Biochemist: The target is an SCP2 domain-containing protein from Nocardia.

Target sequence: MSPETTEAEFVEFVAKASDDELTELMVDPAQRQAILERIFELWCASVNVRKTKRVDSVLRWQIGAAPDIWDMHVSHGTCTATTGPAGLPPDVTVTIDDVSFLRVITRQASGLQLLATGRMGIRGSMSTALRMDGWFD

Starting minibinder sequence: MRKLKKEKIEFLKENYPKFTKEQKELVDFIIKQYEKGDENAEAYFILFAKEYPDAIEKFKKYLKLL

The predicted pose of the binder on its target:
Amino acid sequence: MSPETTEAEFVEFVAKASDDELTELMVDPAQRQAILERIFELWCASVNVRKTKRVDSVLRWQIGAAPDIWDMHVSHGTCTATTGPAGLPPDVTVTIDDVSFLRVITRQASGLQLLATGRMGIRGSMSTALRMDGWFD
Amino acid sequence: MRKLKKEKIEFLKENYPKFTKEQKELVDFIIKQYEKGDENAEAYFILFAKEYPDAIEKFKKYLKLL
Repeated sequence: MSPETTEAEFVEFVAKASDDELTELMVDPAQRQAILERIFELWCASVNVRKTKRVDSVLRWQIGAAPDIWDMHVSHGTCTATTGPAGLPPDVTVTIDDVSFLRVITRQASGLQLLATGRMGIRGSMSTALRMDGWFD
Repeated sequence: MRKLKKEKIEFLKENYPKFTKEQKELVDFIIKQYEKGDENAEAYFILFAKEYPDAIEKFKKYLKLL
């Protein structure tokens, strides 16, 4: 995936890729880092200002086996993402493998199905976790 | 309250034959979480209702008939 990849191009790529191809995509550490940085950049850019004007929440994503830790701070119409544990405690922590992460953020896997099969875990505020889906366009 | 929780479990069990195979797998998971006393069981029911709104519509119509 190149740095100039649009959201639509990324969604299409993931939709056409096999799980093995997505696994290979995330093998190289530098490539993995670049992909994750682009994903969180696009995701934060999609924040719905109106729906988040009264939100102040930290969402922690623990991605892959290492894991890579990403904190999204959604606050009063803005979203910023940082690597590693941020200075703020998370309201929600999500644990997820690489392939499942790529599938769920592109809406090609059901979050409930990933929870039911143990591929995704959620700790913390479940009310926040339920609401966060509506925070992004 | 606890009465509404029991009604949700009863709804899932009574309608079990009507669910698809995929839905049955999720319903099994949800019922198991309720029976374990998992405090997140209600959230899983809500997620199921969001993903399969037709199933919730049947539940709402049932309550209106009572």

All structures and outcomes here are computed predictions, with no measurements behind them. What happens with p.Phe29Leu?

Structural biologist: Binder Phe29, in helix 2, rests against target Ala116. The candidate is a far poorer predicted binder, with no reliable placement on the target. Leucine may lack the reach or flat face of the ring. The starting design remains the parent, the design we build on.

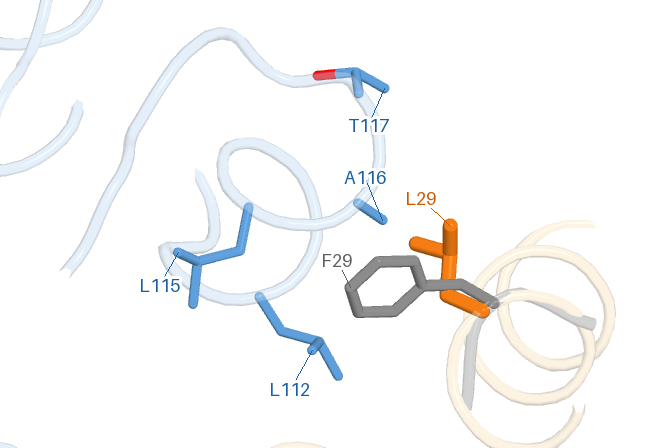
Close-up of p.Phe29Leu laid onto the parent's pose, with the old side chain gray, the new one orange, and target Leu112, Leu115, Ala116 and Thr117 blue. Throughout, dashed lines are the polar contacts of just the one model drawn; a bond that most other predictions lack is treated as absent in the text.

Biochemist: What about p.Leu26Glu?

Structural biologist: Binder Leu26, also in helix 2, touches target Leu112 and Gln113. The modelled interaction gets much stronger, and this becomes the parent. Glutamate keeps those contacts, binder Glu25 gains a hydrogen bond to target Gln113, and binder Phe29 now reaches target Leu112 and Leu115, although helix 3 loses some contact with target Leu130. Leucine may have been a poor match beside the polar glutamine, and replacing it seems to let the ring settle in.

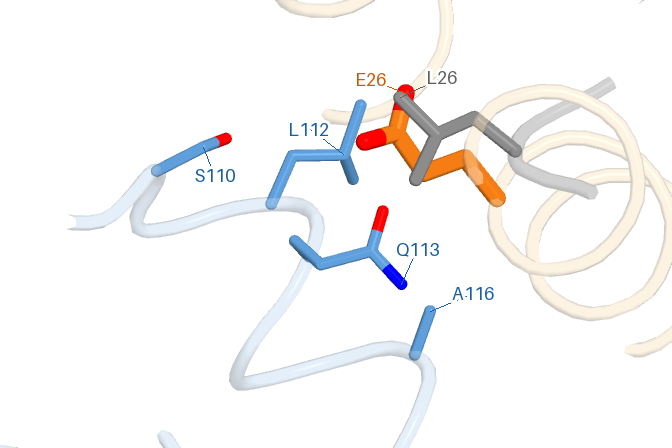
Close-up of p.Leu26Glu with target Ser110, Leu112, Gln113 and Ala116.

Biochemist: How does p.Asn40Trp + p.Leu47Trp fare?

Structural biologist: Both sit in binder helix 3. Asn40 touches target Met126 and hydrogen-bonds to the target backbone at Gly124 and Met126, while Leu47 lies against target Leu112 and Leu130. The candidate scores far below the parent and is dropped. No dependable bound arrangement emerges. Tryptophan's bulk probably crowds the interface, but I can't separate the two substitutions.

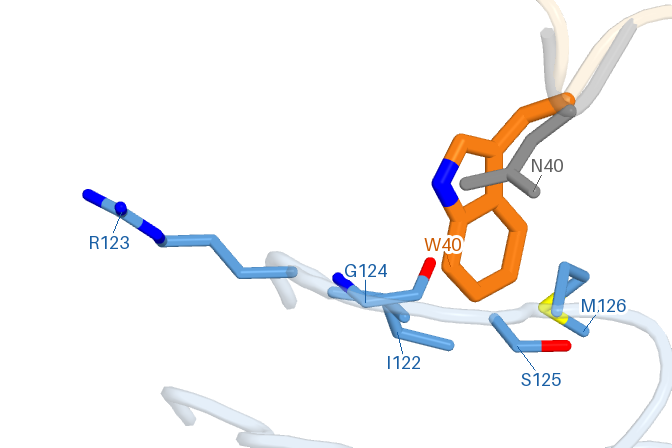
Close-up of p.Asn40Trp laid onto the parent's pose, with target Ile122 through Met126.

Biochemist: And p.Glu25Ile?

Structural biologist: Binder Glu25, in helix 2, hydrogen-bonds to target Gln113. The substitution is predicted to improve binding and is carried forward. Isoleucine only grazes target Gln113, Ala116 and Thr117. Elsewhere, binder Ala43 and Ile46 regain target Leu130, and binder Glu51 hydrogen-bonds to target Ser110, while binder Glu22 and Leu66 lose contacts. The benefit may lie in how the whole binder sits.

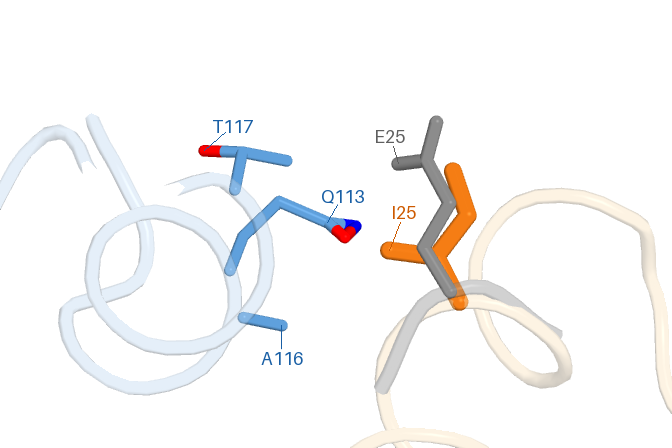
Close-up of p.Glu25Ile with target Gln113, Ala116 and Thr117.

Biochemist: What does p.Leu66Val do?

Structural biologist: Leu66 ends the binder chain and has no lasting contact with the target in this parent. Predicted binding is about unchanged, so leucine stays. Valine doesn't engage the target either, which probably explains the indifference.

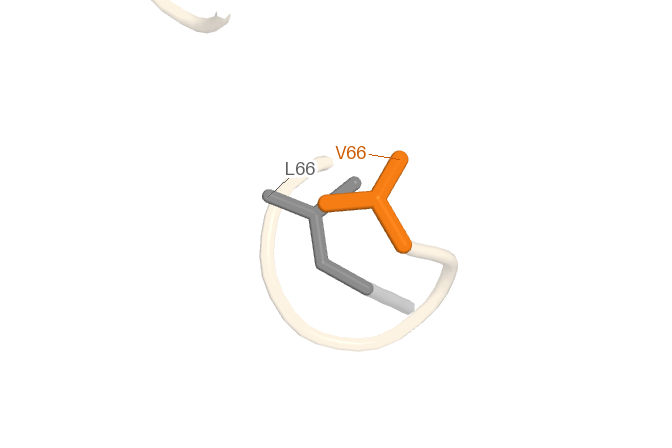
Close-up of p.Leu66Val, with no target residue near enough to draw.

Biochemist: What comes of p.Leu47Val?

Structural biologist: Binder Leu47 spans target Leu112 and Leu130. This is expected to reduce affinity sharply, and the parent stands. Valine reaches only Leu112, binder Ile46 also loses target Leu130, and binder Asn40 loses its hydrogen bonds to the target backbone. The shorter side chain apparently cannot bridge this hydrophobic patch.

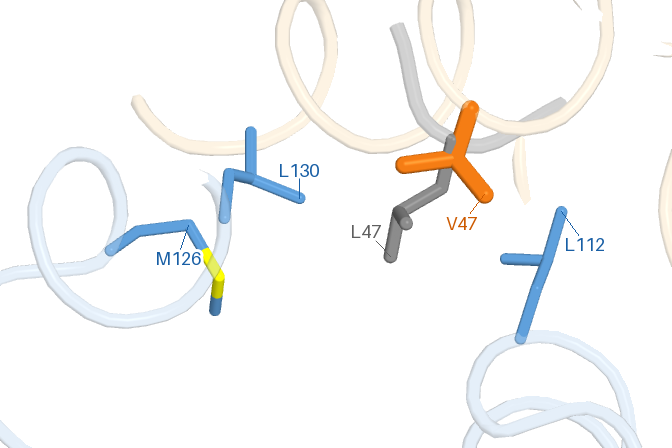
Close-up of p.Leu47Val with target Leu112, Met126 and Leu130.

Biochemist: How about p.Glu26Asp?

Structural biologist: Binder Glu26 lies against target Leu112 and Gln113. The modelled interaction gets much weaker, so glutamate stays. Aspartate keeps both contacts and even hydrogen-bonds to Gln113, so the contacts don't explain it. Aspartate's lower helix propensity, or its charge sitting closer to the backbone, might be responsible.

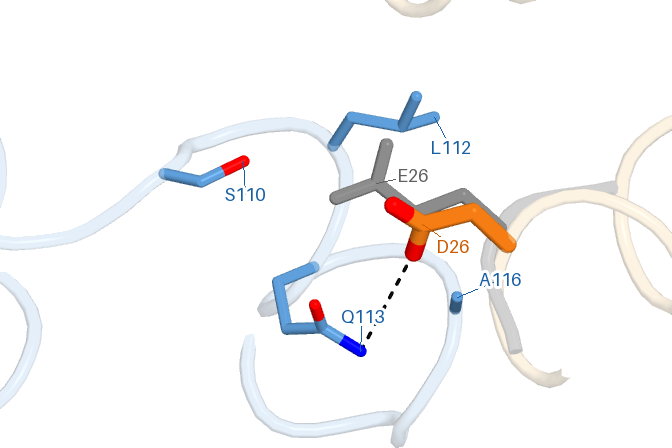
Close-up of p.Glu26Asp with target Ser110, Leu112, Gln113 and Ala116.

Biochemist: What is the prediction for p.Glu22Pro?

Structural biologist: Binder Glu22, early in helix 2, just brushes target Gln113. The candidate scores below the parent and is set aside. Proline brushes the same residue, but binder Tyr44 loses target Leu112, and binder Glu51 loses its hydrogen bond to target Ser110. Proline's constrained backbone may shift how the helices meet the target.

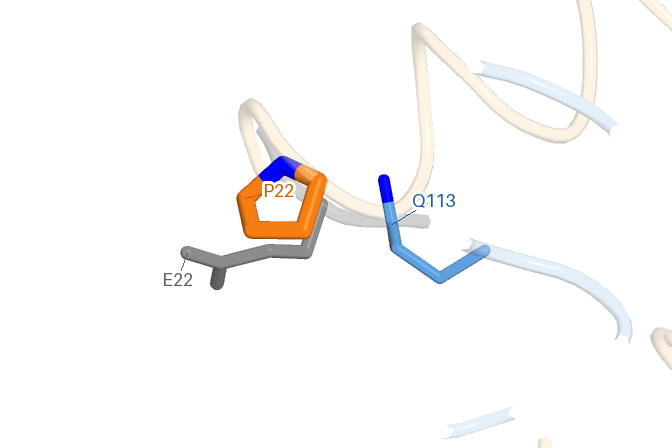
Close-up of p.Glu22Pro with target Gln113.

Biochemist: And for p.Phe29Val?

Structural biologist: In this parent, binder Phe29 covers target Leu112, Leu115 and Ala116. Valine is predicted to impair binding severely and isn't kept. The binder has no convincing position on the target, which suggests that a small branched side chain cannot cover what the ring does.

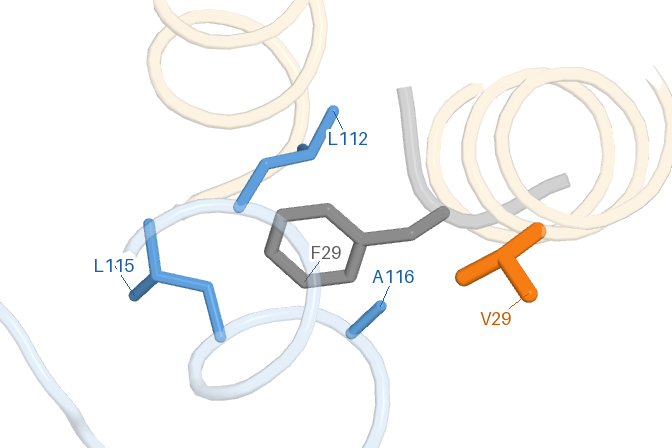
Close-up of p.Phe29Val with target Leu112, Leu115 and Ala116.

Biochemist: Where does p.Glu26Ala land?

Structural biologist: Binder Glu26 contacts target Leu112 and Gln113. The candidate scores about level with the parent, which is retained. Alanine touches only Leu112. Binder Glu22 and Tyr52 pick up interactions with target Gln113, while binder Tyr44 loses target Leu112. The charge therefore seems dispensable, and the earlier gain here may owe more to removing leucine than to adding glutamate.

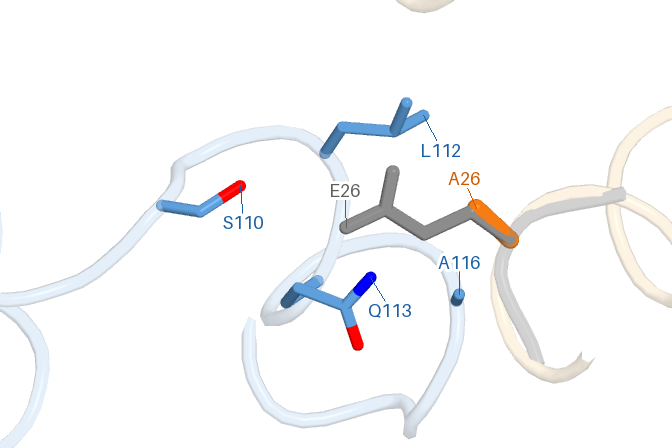
Close-up of p.Glu26Ala with target Ser110, Leu112, Gln113 and Ala116.

Biochemist: What about p.Ile25Leu + p.Glu26Tyr?

Structural biologist: Binder Ile25 skims target Gln113, Ala116 and Thr117, and binder Glu26 meets target Leu112 and Gln113. The pair makes a much poorer predicted binder and is discarded. No trustworthy complex emerges. Tyrosine may be too large for this spot, though neither substitution is tested alone.

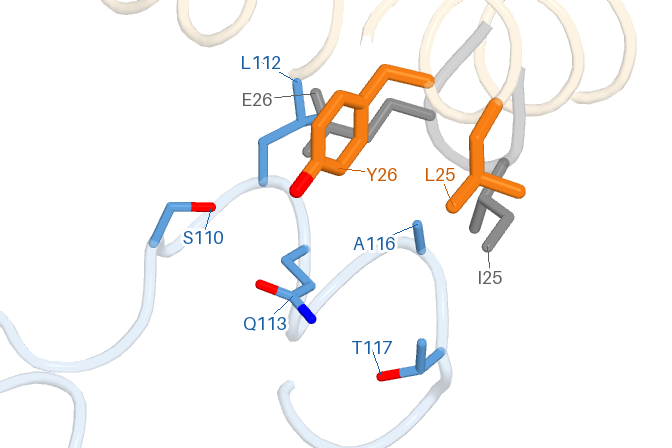
Close-up of p.Ile25Leu + p.Glu26Tyr laid onto the parent's pose, with target Ser110, Leu112, Gln113, Ala116 and Thr117.

Biochemist: How does p.Glu26Ile compare with the parent?

Structural biologist: It replaces the same glutamate, beside target Leu112 and Gln113. It is expected to reduce affinity, so the parent stays. Isoleucine keeps both contacts, but binder Phe29 loses target Leu112, and binder Asn40 loses its hydrogen bonds to the target backbone. As with leucine, a bulky hydrophobic neighbor may keep the ring from seating well.

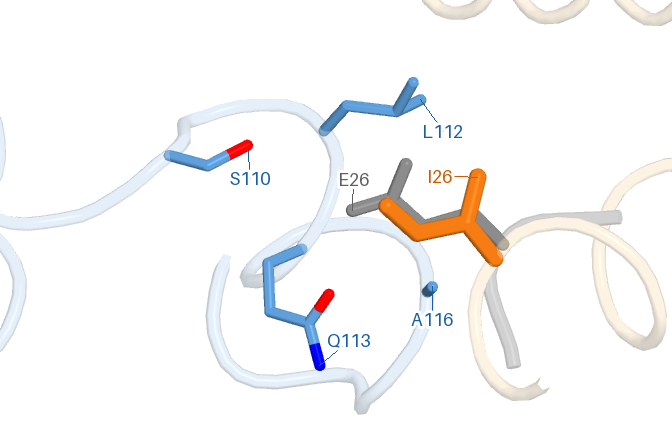
Close-up of p.Glu26Ile with target Ser110, Leu112, Gln113 and Ala116.

Biochemist: What happens with p.Asn40Ser + p.Glu51Arg?

Structural biologist: Binder Asn40 hydrogen-bonds to the backbone of target Gly124 and Met126, and binder Glu51, further along helix 3, to target Ser110. The modelled interaction gets far weaker, and neither substitution is kept. Serine still touches Met126 and arginine touches Ser110, but those hydrogen bonds are gone. Their loss or the charge reversal could be the cost, and either position could be responsible.

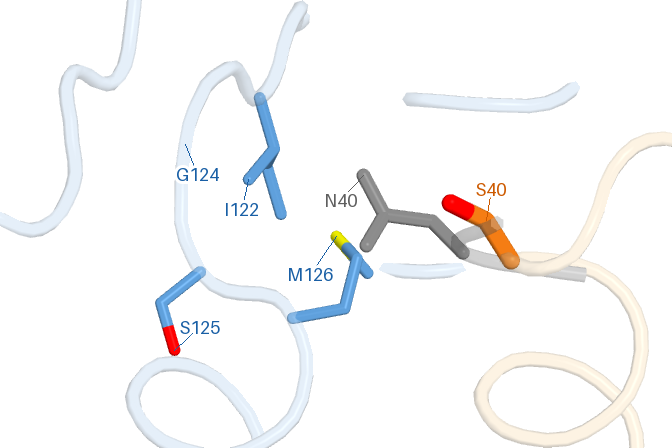
Close-up of p.Asn40Ser with target Ile122, Gly124, Ser125 and Met126.

Biochemist: And with p.Leu12Phe + p.Ala43Gly?

Structural biologist: Binder Leu12, in helix 1, makes no persistent target contact, while binder Ala43, in helix 3, sits against target Met126 and Leu130. This candidate is a better predicted binder and becomes the parent. Phe12 also stays off the target, and Gly43 hardly reaches those residues. Binder Ile25 now rests on target Gln113, while binder Asn40 gives up its hydrogen bonds to the target backbone. Phenylalanine might adjust the binder's own packing, or glycine might make room at the interface, but the contacts don't settle it and neither can take the credit alone.

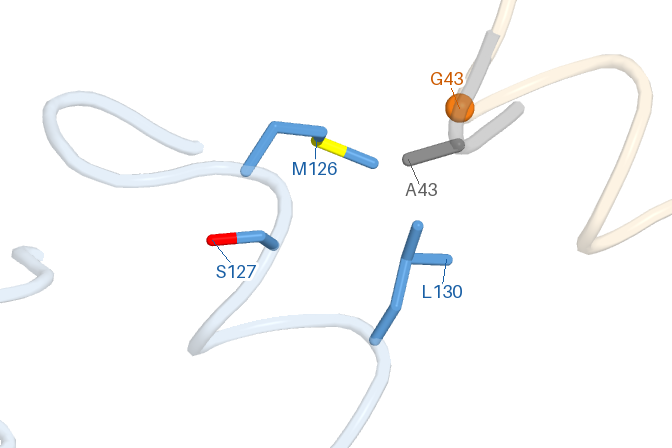
Close-up of p.Ala43Gly with target Met126, Ser127 and Leu130.

Biochemist: What does p.Lys50Arg do?

Structural biologist: In this parent, Lys50 of helix 3 hydrogen-bonds to the backbone of target Leu130. Predicted affinity is essentially the same, so lysine remains. Arginine preserves the bond and also leans on Leu130. Either long, positively charged donor seems to serve.

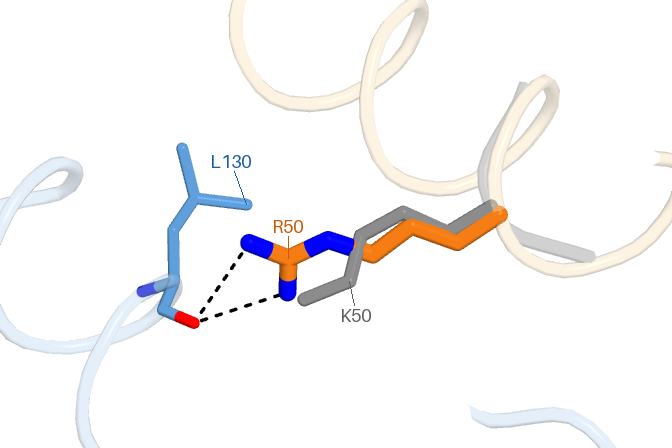
Close-up of p.Lys50Arg with target Leu130.

Biochemist: How does p.Phe29Ile fare?

Structural biologist: Binder Phe29 still lies across target Leu112, Leu115 and Ala116. The candidate scores far below the parent and is dropped. Like leucine and valine here, isoleucine leaves the binder without a reliable placement. Hydrophobicity alone appears insufficient, and the ring's size and shape probably matter.

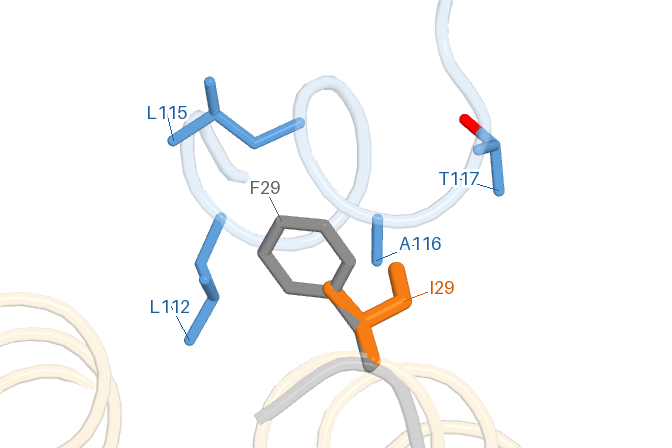
Close-up of p.Phe29Ile laid onto the parent's pose, with target Leu112, Leu115, Ala116 and Thr117.

Biochemist: What about p.Asn40Met + p.Glu51Thr?

Structural biologist: Binder Asn40 now simply touches target Met126, and binder Glu51 hydrogen-bonds to target Ser110. The pair is predicted to impair binding and isn't adopted. Methionine reaches target Ile122 as well as Met126, but threonine makes no consistent contact. Binder Ile25 loses target Gln113, and binder Phe29 and Tyr44 lose target Leu112. Losing the Ser110 bond may loosen that side of the interface, though an effect of methionine can't be excluded.

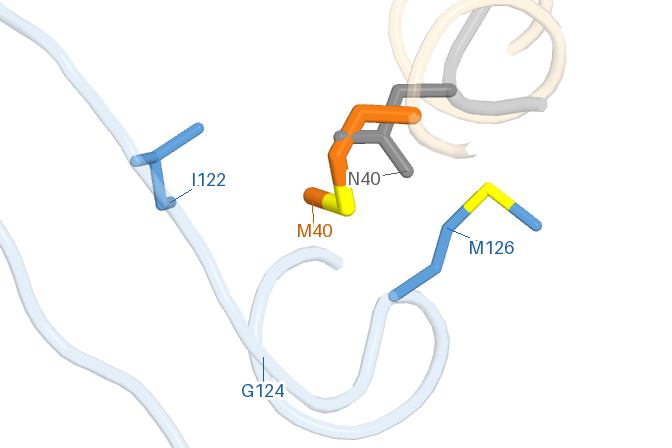
Close-up of p.Asn40Met with target Ile122, Gly124 and Met126.

Biochemist: Which design is best overall?

Structural biologist: The one carrying p.Leu12Phe + p.Glu25Ile + p.Leu26Glu + p.Ala43Gly. It is a far better predicted binder than the starting design, and its interface is modelled with confidence.

Final sequence: MRKLKKEKIEFFKENYPKFTKEQKIEVDFIIKQYEKGDENAEGYFILFAKEYPDAIEKFKKYLKLL

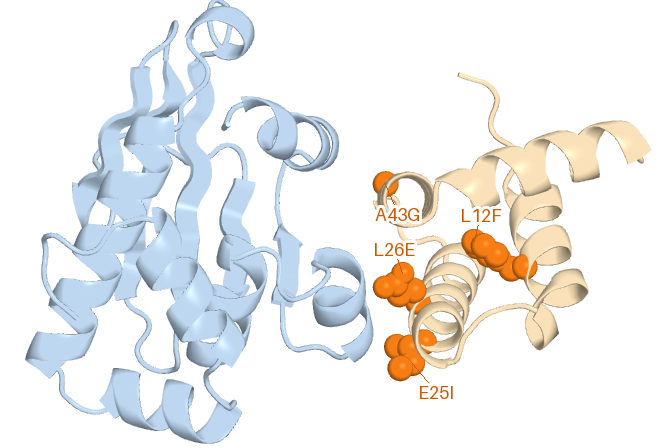
The whole final complex, with the target pale blue, the binder pale orange, and side chains that differ from the start as orange spheres.

Biochemist: So what does this target want from a binder?

Structural biologist: The predictions favor a closely fitted hydrophobic center. Binder Phe29 lays its aromatic ring over target Leu112, Leu115 and Ala116, and binder Leu47 bridges target Leu112 and Leu130. Binder Tyr44, Ile46 and Phe48 extend that surface, although no candidate varies them.

Around the center, they favor hydrogen-bonding partners: binder Glu51 for target Ser110, and lysine or arginine at binder position 50 for the backbone of target Leu130. In the final design, binder Glu26 hydrogen-bonds to target Ser110 and Gln113, though alanine scores similarly in an earlier parent. Isoleucine is preferred to glutamate at binder position 25. Support for binder Phe12, Asn40, Gly43 and Glu51 comes only from paired substitutions.

The predictions argue against smaller aliphatic residues at binder position 29, valine at 47, proline at 22, and leucine, isoleucine or aspartate at 26. Large aromatics at 26, 40 and 47 also look unfavorable, with less certainty because each appears alongside another substitution.